Student: The surface this nanobody covers on its target, an ABM domain-containing protein, is made of helices, a strand and adjoining loops.

The target sequence is: MTEAVEITTFQLAHGLTMKDFIKANKDINIWLKSQKGFVSRRICERDDGSILDMLIWKSAEDGRRAASGIVTEMAGSPVHAAINQSTVDWTISAVHHTMDG

The starting nanobody, numbered sequentially along its chain, is: EVQLVESGGGVVQPGRSLRLSCAASGFTFRNSVMHWVRQAPGKGLEWIGNIYFFGFTQYNPSLKSLVTISRDDSTNTLYLQMNSLRAEDTAIYYCAKSDDWFVDPSDFRTLDYWGKGTLVTVSS

Modelled complex:
């Protein structure tokens, strides 16, 4: 199976900071550790203040299955209110090349 | 401006299949959660299902064996495939969207944008 990169970009809900977003993800991070195929997560703030949330999965199928769990199993998470929903851009892409440093 | 235009409705015989389309413009379609809703003559709105930008679909349990929702992000088009149509499936079919990517299905009546609908009549 080929690893996959899930990238989500969005603006935070009005008045929230990166620190608020990280706090809102406490339950998600715990839940992610138990998801089949989860490898790692990096949450970044871009120069314009928007968030780039990057996850590595063992496969795109694992990533898509977890995405469905975010809106079902984790529907009650505070993470949803922390995101300006209309600004979300989501992609998942198979990894074709890896080079570790 | 958001525009949603349904098509593919018409008269169809019971037991047949029909595919409806919804042409979308004025927003980034591939980032949206899209819905189908119908209204039979003299009845209230009935949610059919939705499709998320990551491919996850949810369906009204009473309809899930009869319908399939799909999307083509390259043509900004939402689809509803209906099989084994019955007279009770006669309705105006609407596509709809929210500005939010997460919408509780029970709140579908508050979706932000609706098409004008396309009429499907199931009749011998």
């Amino acid at each position: 199976m080929t690893e996959a990169v899930e990238i989500t970009t969005f603006q935070l809900a009005h008045g929230l900071t990166m620190k608020d977003f990280i706090k809102a993800n406490k339950d998600i991070n715990i839940w992610l550790k138990s998801q089949k195929g989860f490898v790692s997560r990096r949450i970044c703030e871009r120069d314009d203040g928007s968030i780039l949330d990057m996850l590595i999965w063992k496969s795109a199928e694992d990533g898509r299955r977890a995405a469905s769990g975010i809106v079902t199993e984790m529907a009650g998470s505070p993470v949803h209110a922390a995101i300006n929903q209309s600004t979300v851009d989501w992609t998942i892409s198979a990894v074709h090349h890896t080079m570790d440093g | 401006e958001v525009q949603l235009v349904e098509s593919g409705g018409g008269v169809v015989q019971p037991g047949r299949s029909l595919r409806l389309s919804c042409a979308a413009s004025g927003f980034t379609f591939r980032n949206s959660v899209m819905h189908w809703v119908r209204q039979a003559p003299g009845k209230g709105l009935e949610w059919i299902g939705n499709i998320y930008f990551f491919g996850f679909t949810q369906y009204n349990p009473s309809l899930k064996s009869l319908v399939t929702i799909s999307r083509d992000d390259s043509t900004n088009t939402l689809y509803l495939q209906m099989n084994s149509l019955r007279a009770e499936d006669t309705a105006i079919y609407y596509c709809a969207k929210s500005d939010d990517w997460f919408v509780d299905p029970s709140d579908f009546r508050t979706l932000d944008y609706w098409g004008k609908g396309t009429l499907v009549t199931v009749s011998s």

What holds them together?

Tutor: The structures and binding effects here are model predictions, not experimental findings. In the binder's CDR1, R30 forms a salt bridge with target D89. In CDR2, Y52, F53, F54 and F56 cover the target's helical A67, S68, V71 and T72 and its strand residue W90. In CDR3, D100, W101 and F102 reach target V71, A75, Q85 and V88.

Student: Does the binder mutant F54→V gain or lose affinity?

Tutor: It is predicted to lose affinity. F54 lies against target A67, S68, V71 and W90, while the mutant cannot be placed reliably. The ring probably spans helix and strand in a way valine cannot.

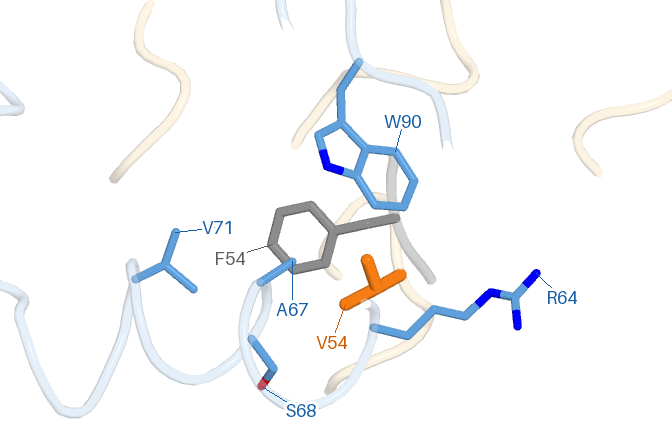
F54→V near target R64, A67, S68, V71 and W90, with the old side chain gray, the new one orange and target residues blue. Only one of the repeated predictions is pictured each time, with dashes for its possible hydrogen bonds; some don't hold up in repeat predictions, and the text doesn't count them.

Student: Does R30→K weaken the interaction?

Tutor: No, the modelled interaction is essentially unaffected. Lysine keeps the positive charge and the salt bridge to target D89. With nothing gained, R30 stays.

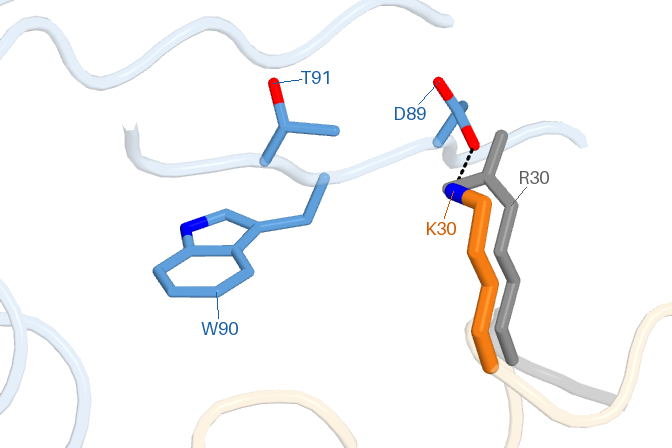
R30→K beside target D89, W90 and T91.

Student: Does F56→V make the association less stable?

Tutor: Yes, it is computed to be less stable. F56 rests on target S68, V71 and T72, and no dependable binding geometry emerges with valine. A short side chain that branches near the backbone may fit this helix poorly.

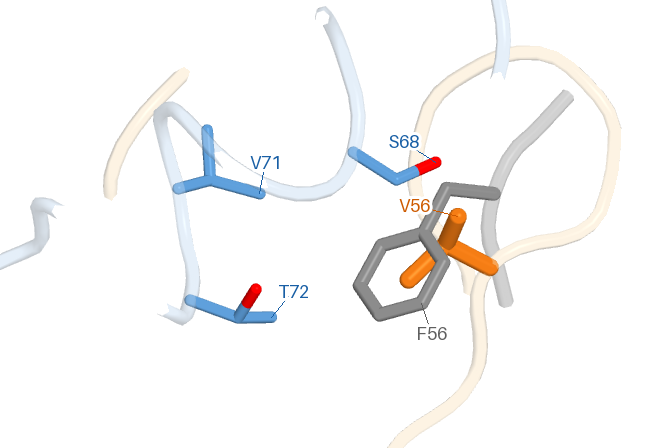
F56→V with target S68, V71 and T72.

Student: Does F56→L make a weaker binder?

Tutor: No, a stronger one is predicted. Leucine keeps target S68 and T72 but gives up V71, so an aromatic ring seems unnecessary. Elsewhere, binder N31 gains a hydrogen bond to target D89, and the backbone of binder F102 gains one to target Q85. This becomes the parent sequence.

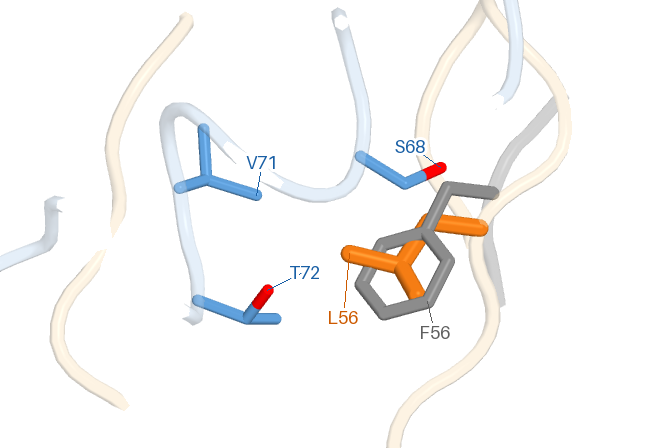
F56→L with target S68, V71 and T72.

Student: Is binding increased, decreased or unchanged with Y52→F?

Tutor: Predicted binding is about unchanged. Either ring meets target V71, suggesting the hydroxyl adds little. Target Q85 loses its packing with binder D100 and its hydrogen bond to the F102 backbone, at no evident cost. Y52 stays.

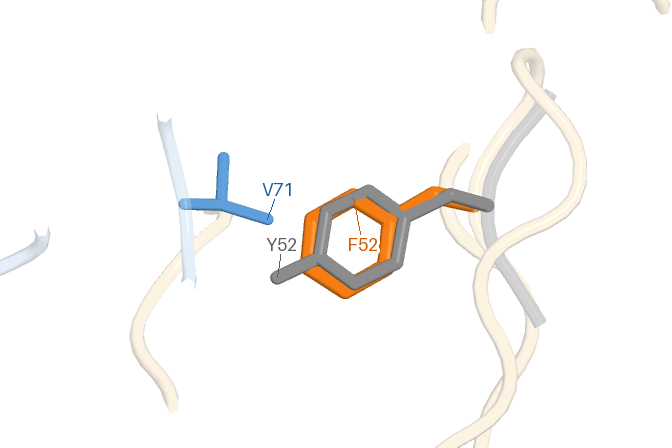
Y52→F beside target V71.

Student: Does D100→N gain or lose affinity?

Tutor: It gains predicted affinity and joins the parent sequence. Aspartate sits against target Q85, whereas asparagine only grazes it, and binder F102 loses its backbone hydrogen bond there. These contacts don't explain the gain, though removing a negative charge may help.

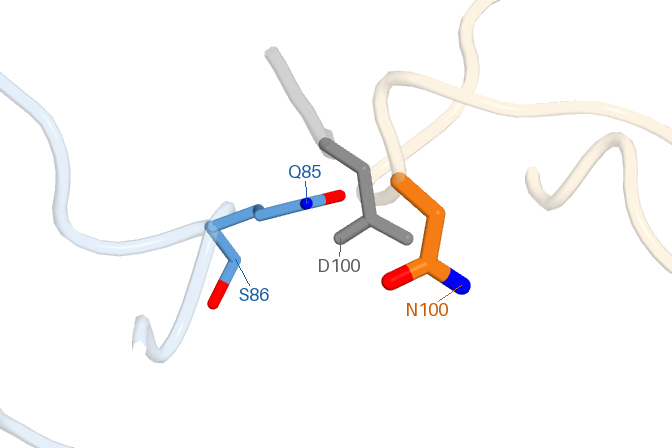
D100→N near target Q85 and S86.

Student: Does N31→Y + F102→W weaken the interaction?

Tutor: Yes, the modelled interaction weakens greatly. Binder N31 hydrogen-bonds to target D89, and binder F102 touches target V71, A75 and H80. The mutant has no convincing placement. Either larger side chain might crowd the interface, but their effects cannot be separated.

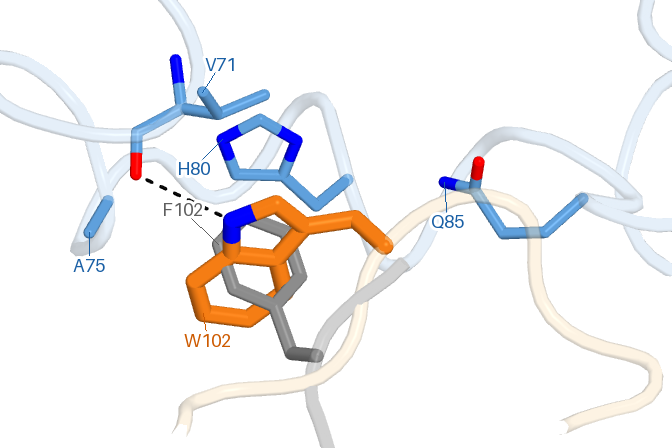
F102→W with target V71, A75, H80 and Q85.

Student: Does F102→N make the association less stable?

Tutor: No, computed stability is about the same. Asparagine gives up the ring's contacts and finds no lasting partner. However, binder N100 now meets target Q85, and binder W101 hydrogen-bonds to target H80, which may compensate. The parent sequence keeps F102.

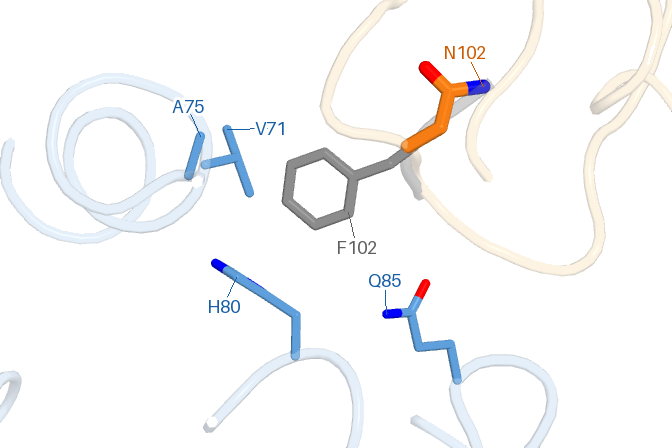
F102→N with target V71, A75, H80 and Q85.

Student: Is the F53→P mutant a weaker binder?

Tutor: Yes, it is expected to be weaker. F53 leans on target W90, which proline hardly reaches. Binder W101 trades its packing on target V71 and Q85 for W90, while binder N100 picks up Q85. Losing the ring seems to rearrange CDR3 too.

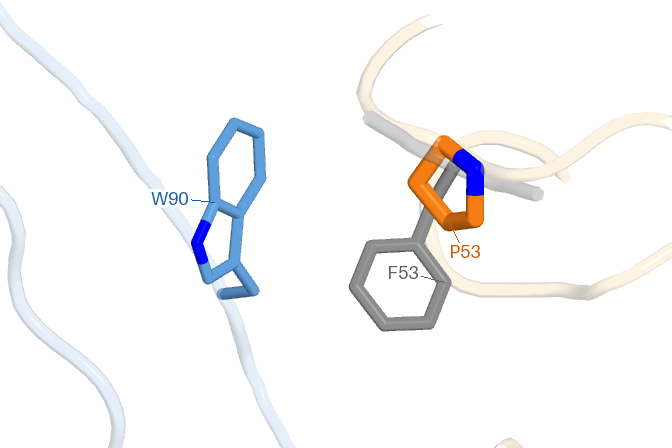
F53→P beside target W90.

Student: How would you classify binding with F53→A + F54→W?

Tutor: Decreased, in the prediction. W54 keeps the old contacts, adds target R64 and hydrogen-bonds to target S68, but A53 scarcely meets W90. Binder N100 gains target Q85, while binder W101 again moves to W90, losing V71 and Q85, including its backbone hydrogen bond. The resemblance to the proline mutant suggests that losing F53 matters, although neither mutation is isolated.

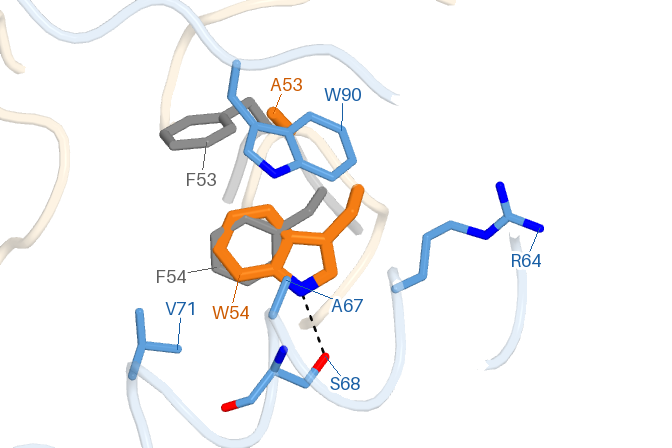
F53→A + F54→W with target R64, A67, S68, V71 and W90.

Student: Does N31→L gain or lose affinity?

Tutor: It loses a great deal of predicted affinity. Leucine touches target D89 and W90 but cannot make asparagine's hydrogen bond to D89. Binder D99 also loses target S86, and binder W101 loses target V71. Covering a carboxylate with a nonpolar group is probably costly.

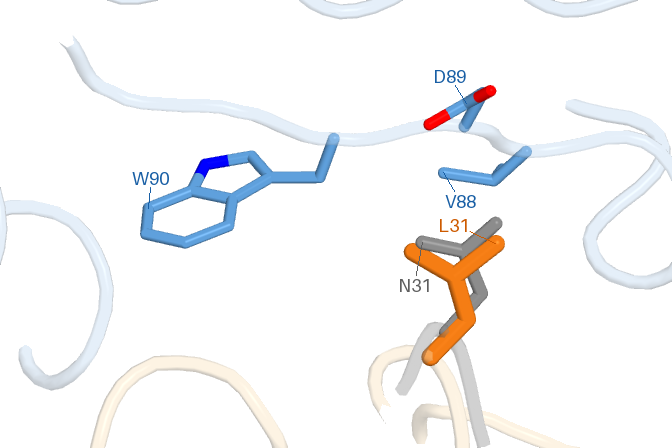
N31→L near target V88, D89 and W90.

Student: Does F54→L weaken the interaction?

Tutor: Yes, severely, according to the model. Where F54 bridges the target's helix and W90, leucine yields no trustworthy arrangement. As with valine, hydrophobicity alone seems a poor substitute for a broad, flat ring.

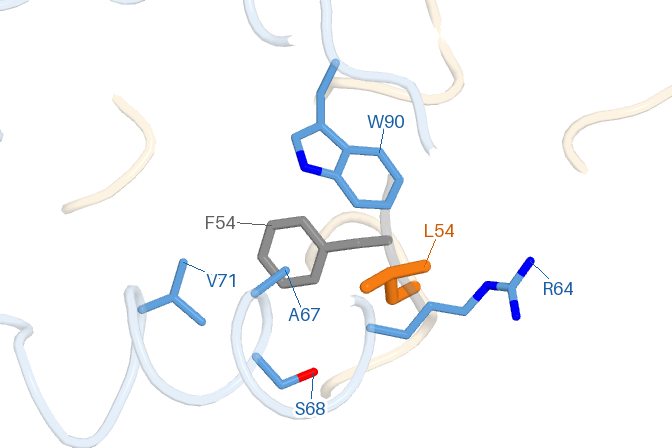
F54→L with target R64, A67, S68, V71 and W90.

Student: Does F53→E destabilize the association?

Tutor: Yes, it is predicted to be far less stable. The ring against target W90 is gone, and the mutant's position is uncertain. A charged carboxylate presumably makes a poor partner for that aromatic surface.

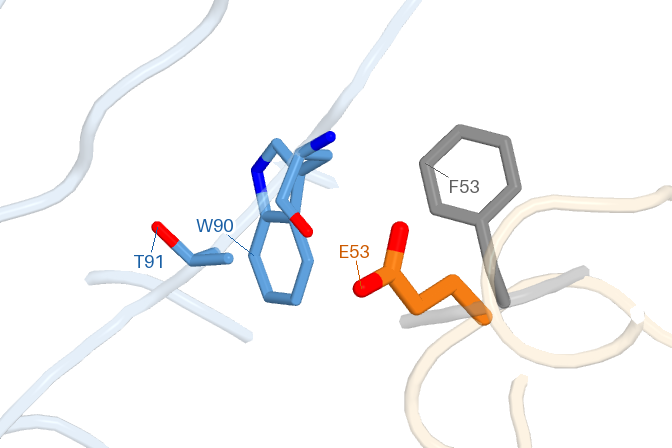
F53→E laid onto the parent sequence's pose, near target W90 and T91.

Student: Does Q58→T, in CDR2, make a weaker binder?

Tutor: Yes, it is computed to be weaker. Glutamine only brushes target T72, and threonine makes no persistent contact. So small a difference doesn't readily explain the loss.

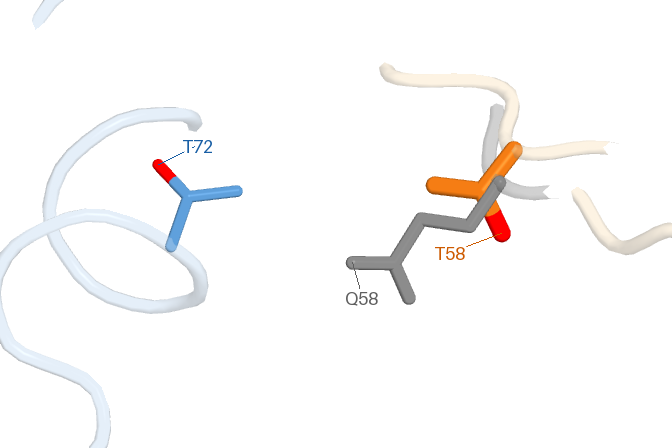
Q58→T near target T72.

Student: Does W101→Y + F102→L leave binding increased, decreased or unchanged?

Tutor: Predicted binding is increased, and both mutations enter the parent sequence. Y101 keeps tryptophan's contacts with target V71, Q85 and V88, including the backbone hydrogen bond to Q85, and adds packing and a hydrogen bond with target H80. L102 keeps target V71 and H80, drops A75 and gains a backbone hydrogen bond to Q85, which binder N100 now also meets. Smaller side chains may let the loop settle closer, but neither mutation can take the credit alone.

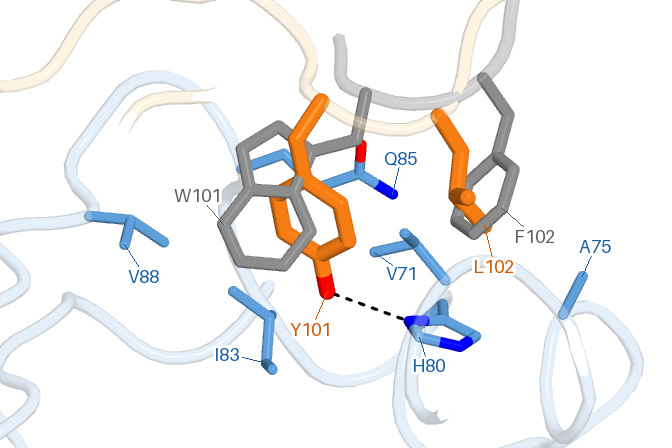
W101→Y + F102→L with target V71, A75, H80, I83, Q85 and V88.

Student: Does F53→L gain or lose affinity?

Tutor: Modelled affinity falls sharply. With leucine replacing the ring on target W90, no reliable complex emerges. Together with the other substitutions here, this suggests that W90 favors an aromatic partner.

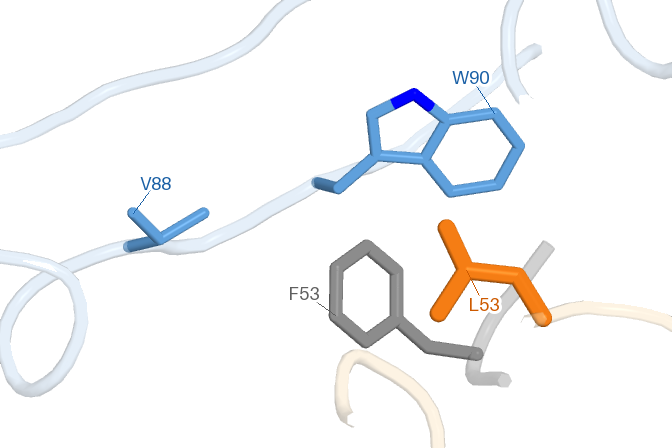
F53→L near target V88 and W90.

Student: Does L56→I weaken the interaction?

Tutor: Yes, a much weaker interaction is predicted. Both isomers touch target S68, so the contacts don't account for it. Isoleucine, like valine, branches next to the backbone, which may suit this loop position poorly.

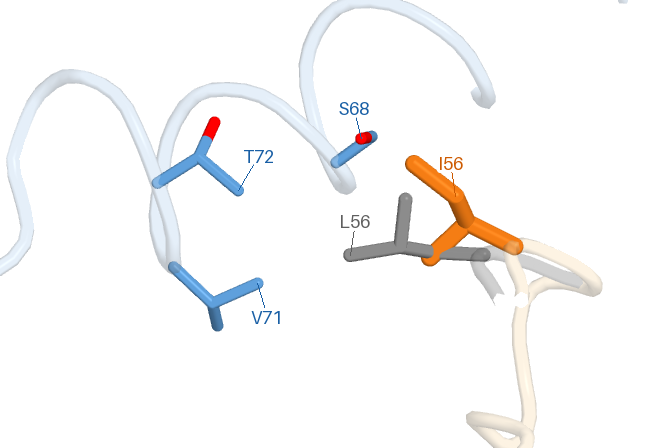
L56→I with target S68, V71 and T72.

Student: Which design comes out best overall?

Tutor: The one carrying F56→L + D100→N + W101→Y + F102→L. It is predicted to bind far better than the starting nanobody, and its interface is modelled with confidence.

Its sequence is: EVQLVESGGGVVQPGRSLRLSCAASGFTFRNSVMHWVRQAPGKGLEWIGNIYFFGLTQYNPSLKSLVTISRDDSTNTLYLQMNSLRAEDTAIYYCAKSDNYLVDPSDFRTLDYWGKGTLVTVSS

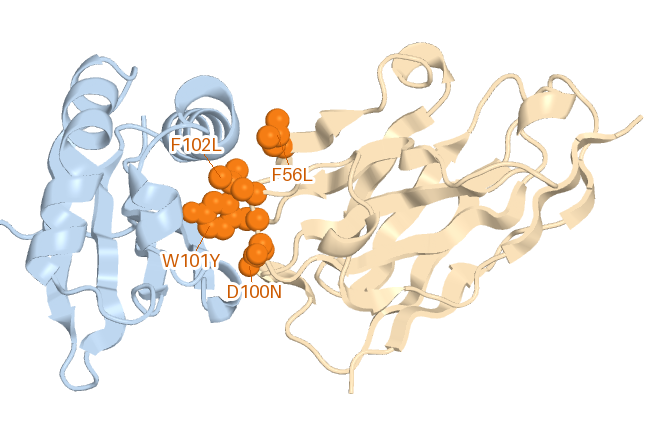
The final complex, with the target pale blue, the binder pale orange and side chains that differ from the start as orange spheres.

Student: So what does this target want from a binder?

Tutor: The predictions favor phenylalanines at binder positions 53 and 54, the first against target W90 and the second spanning W90 and the helix around V71. Beside them, they favor leucine at 56 against target S68, accept tyrosine or phenylalanine at 52, and prefer glutamine to threonine at 58.

Facing target D89, they favor a positive charge at binder position 30, either arginine or lysine, and a small polar asparagine at 31. In CDR3, they favor neutral asparagine over aspartate at 100, and Y101 together with L102, which pack around target V71 and H80 while hydrogen-bonding to H80 and Q85. Position 102 appears to need no ring.

They argue against removing the ring at 53 or 54, placing valine or isoleucine at 56, or putting nonpolar leucine at 31 against the target's acidic D89.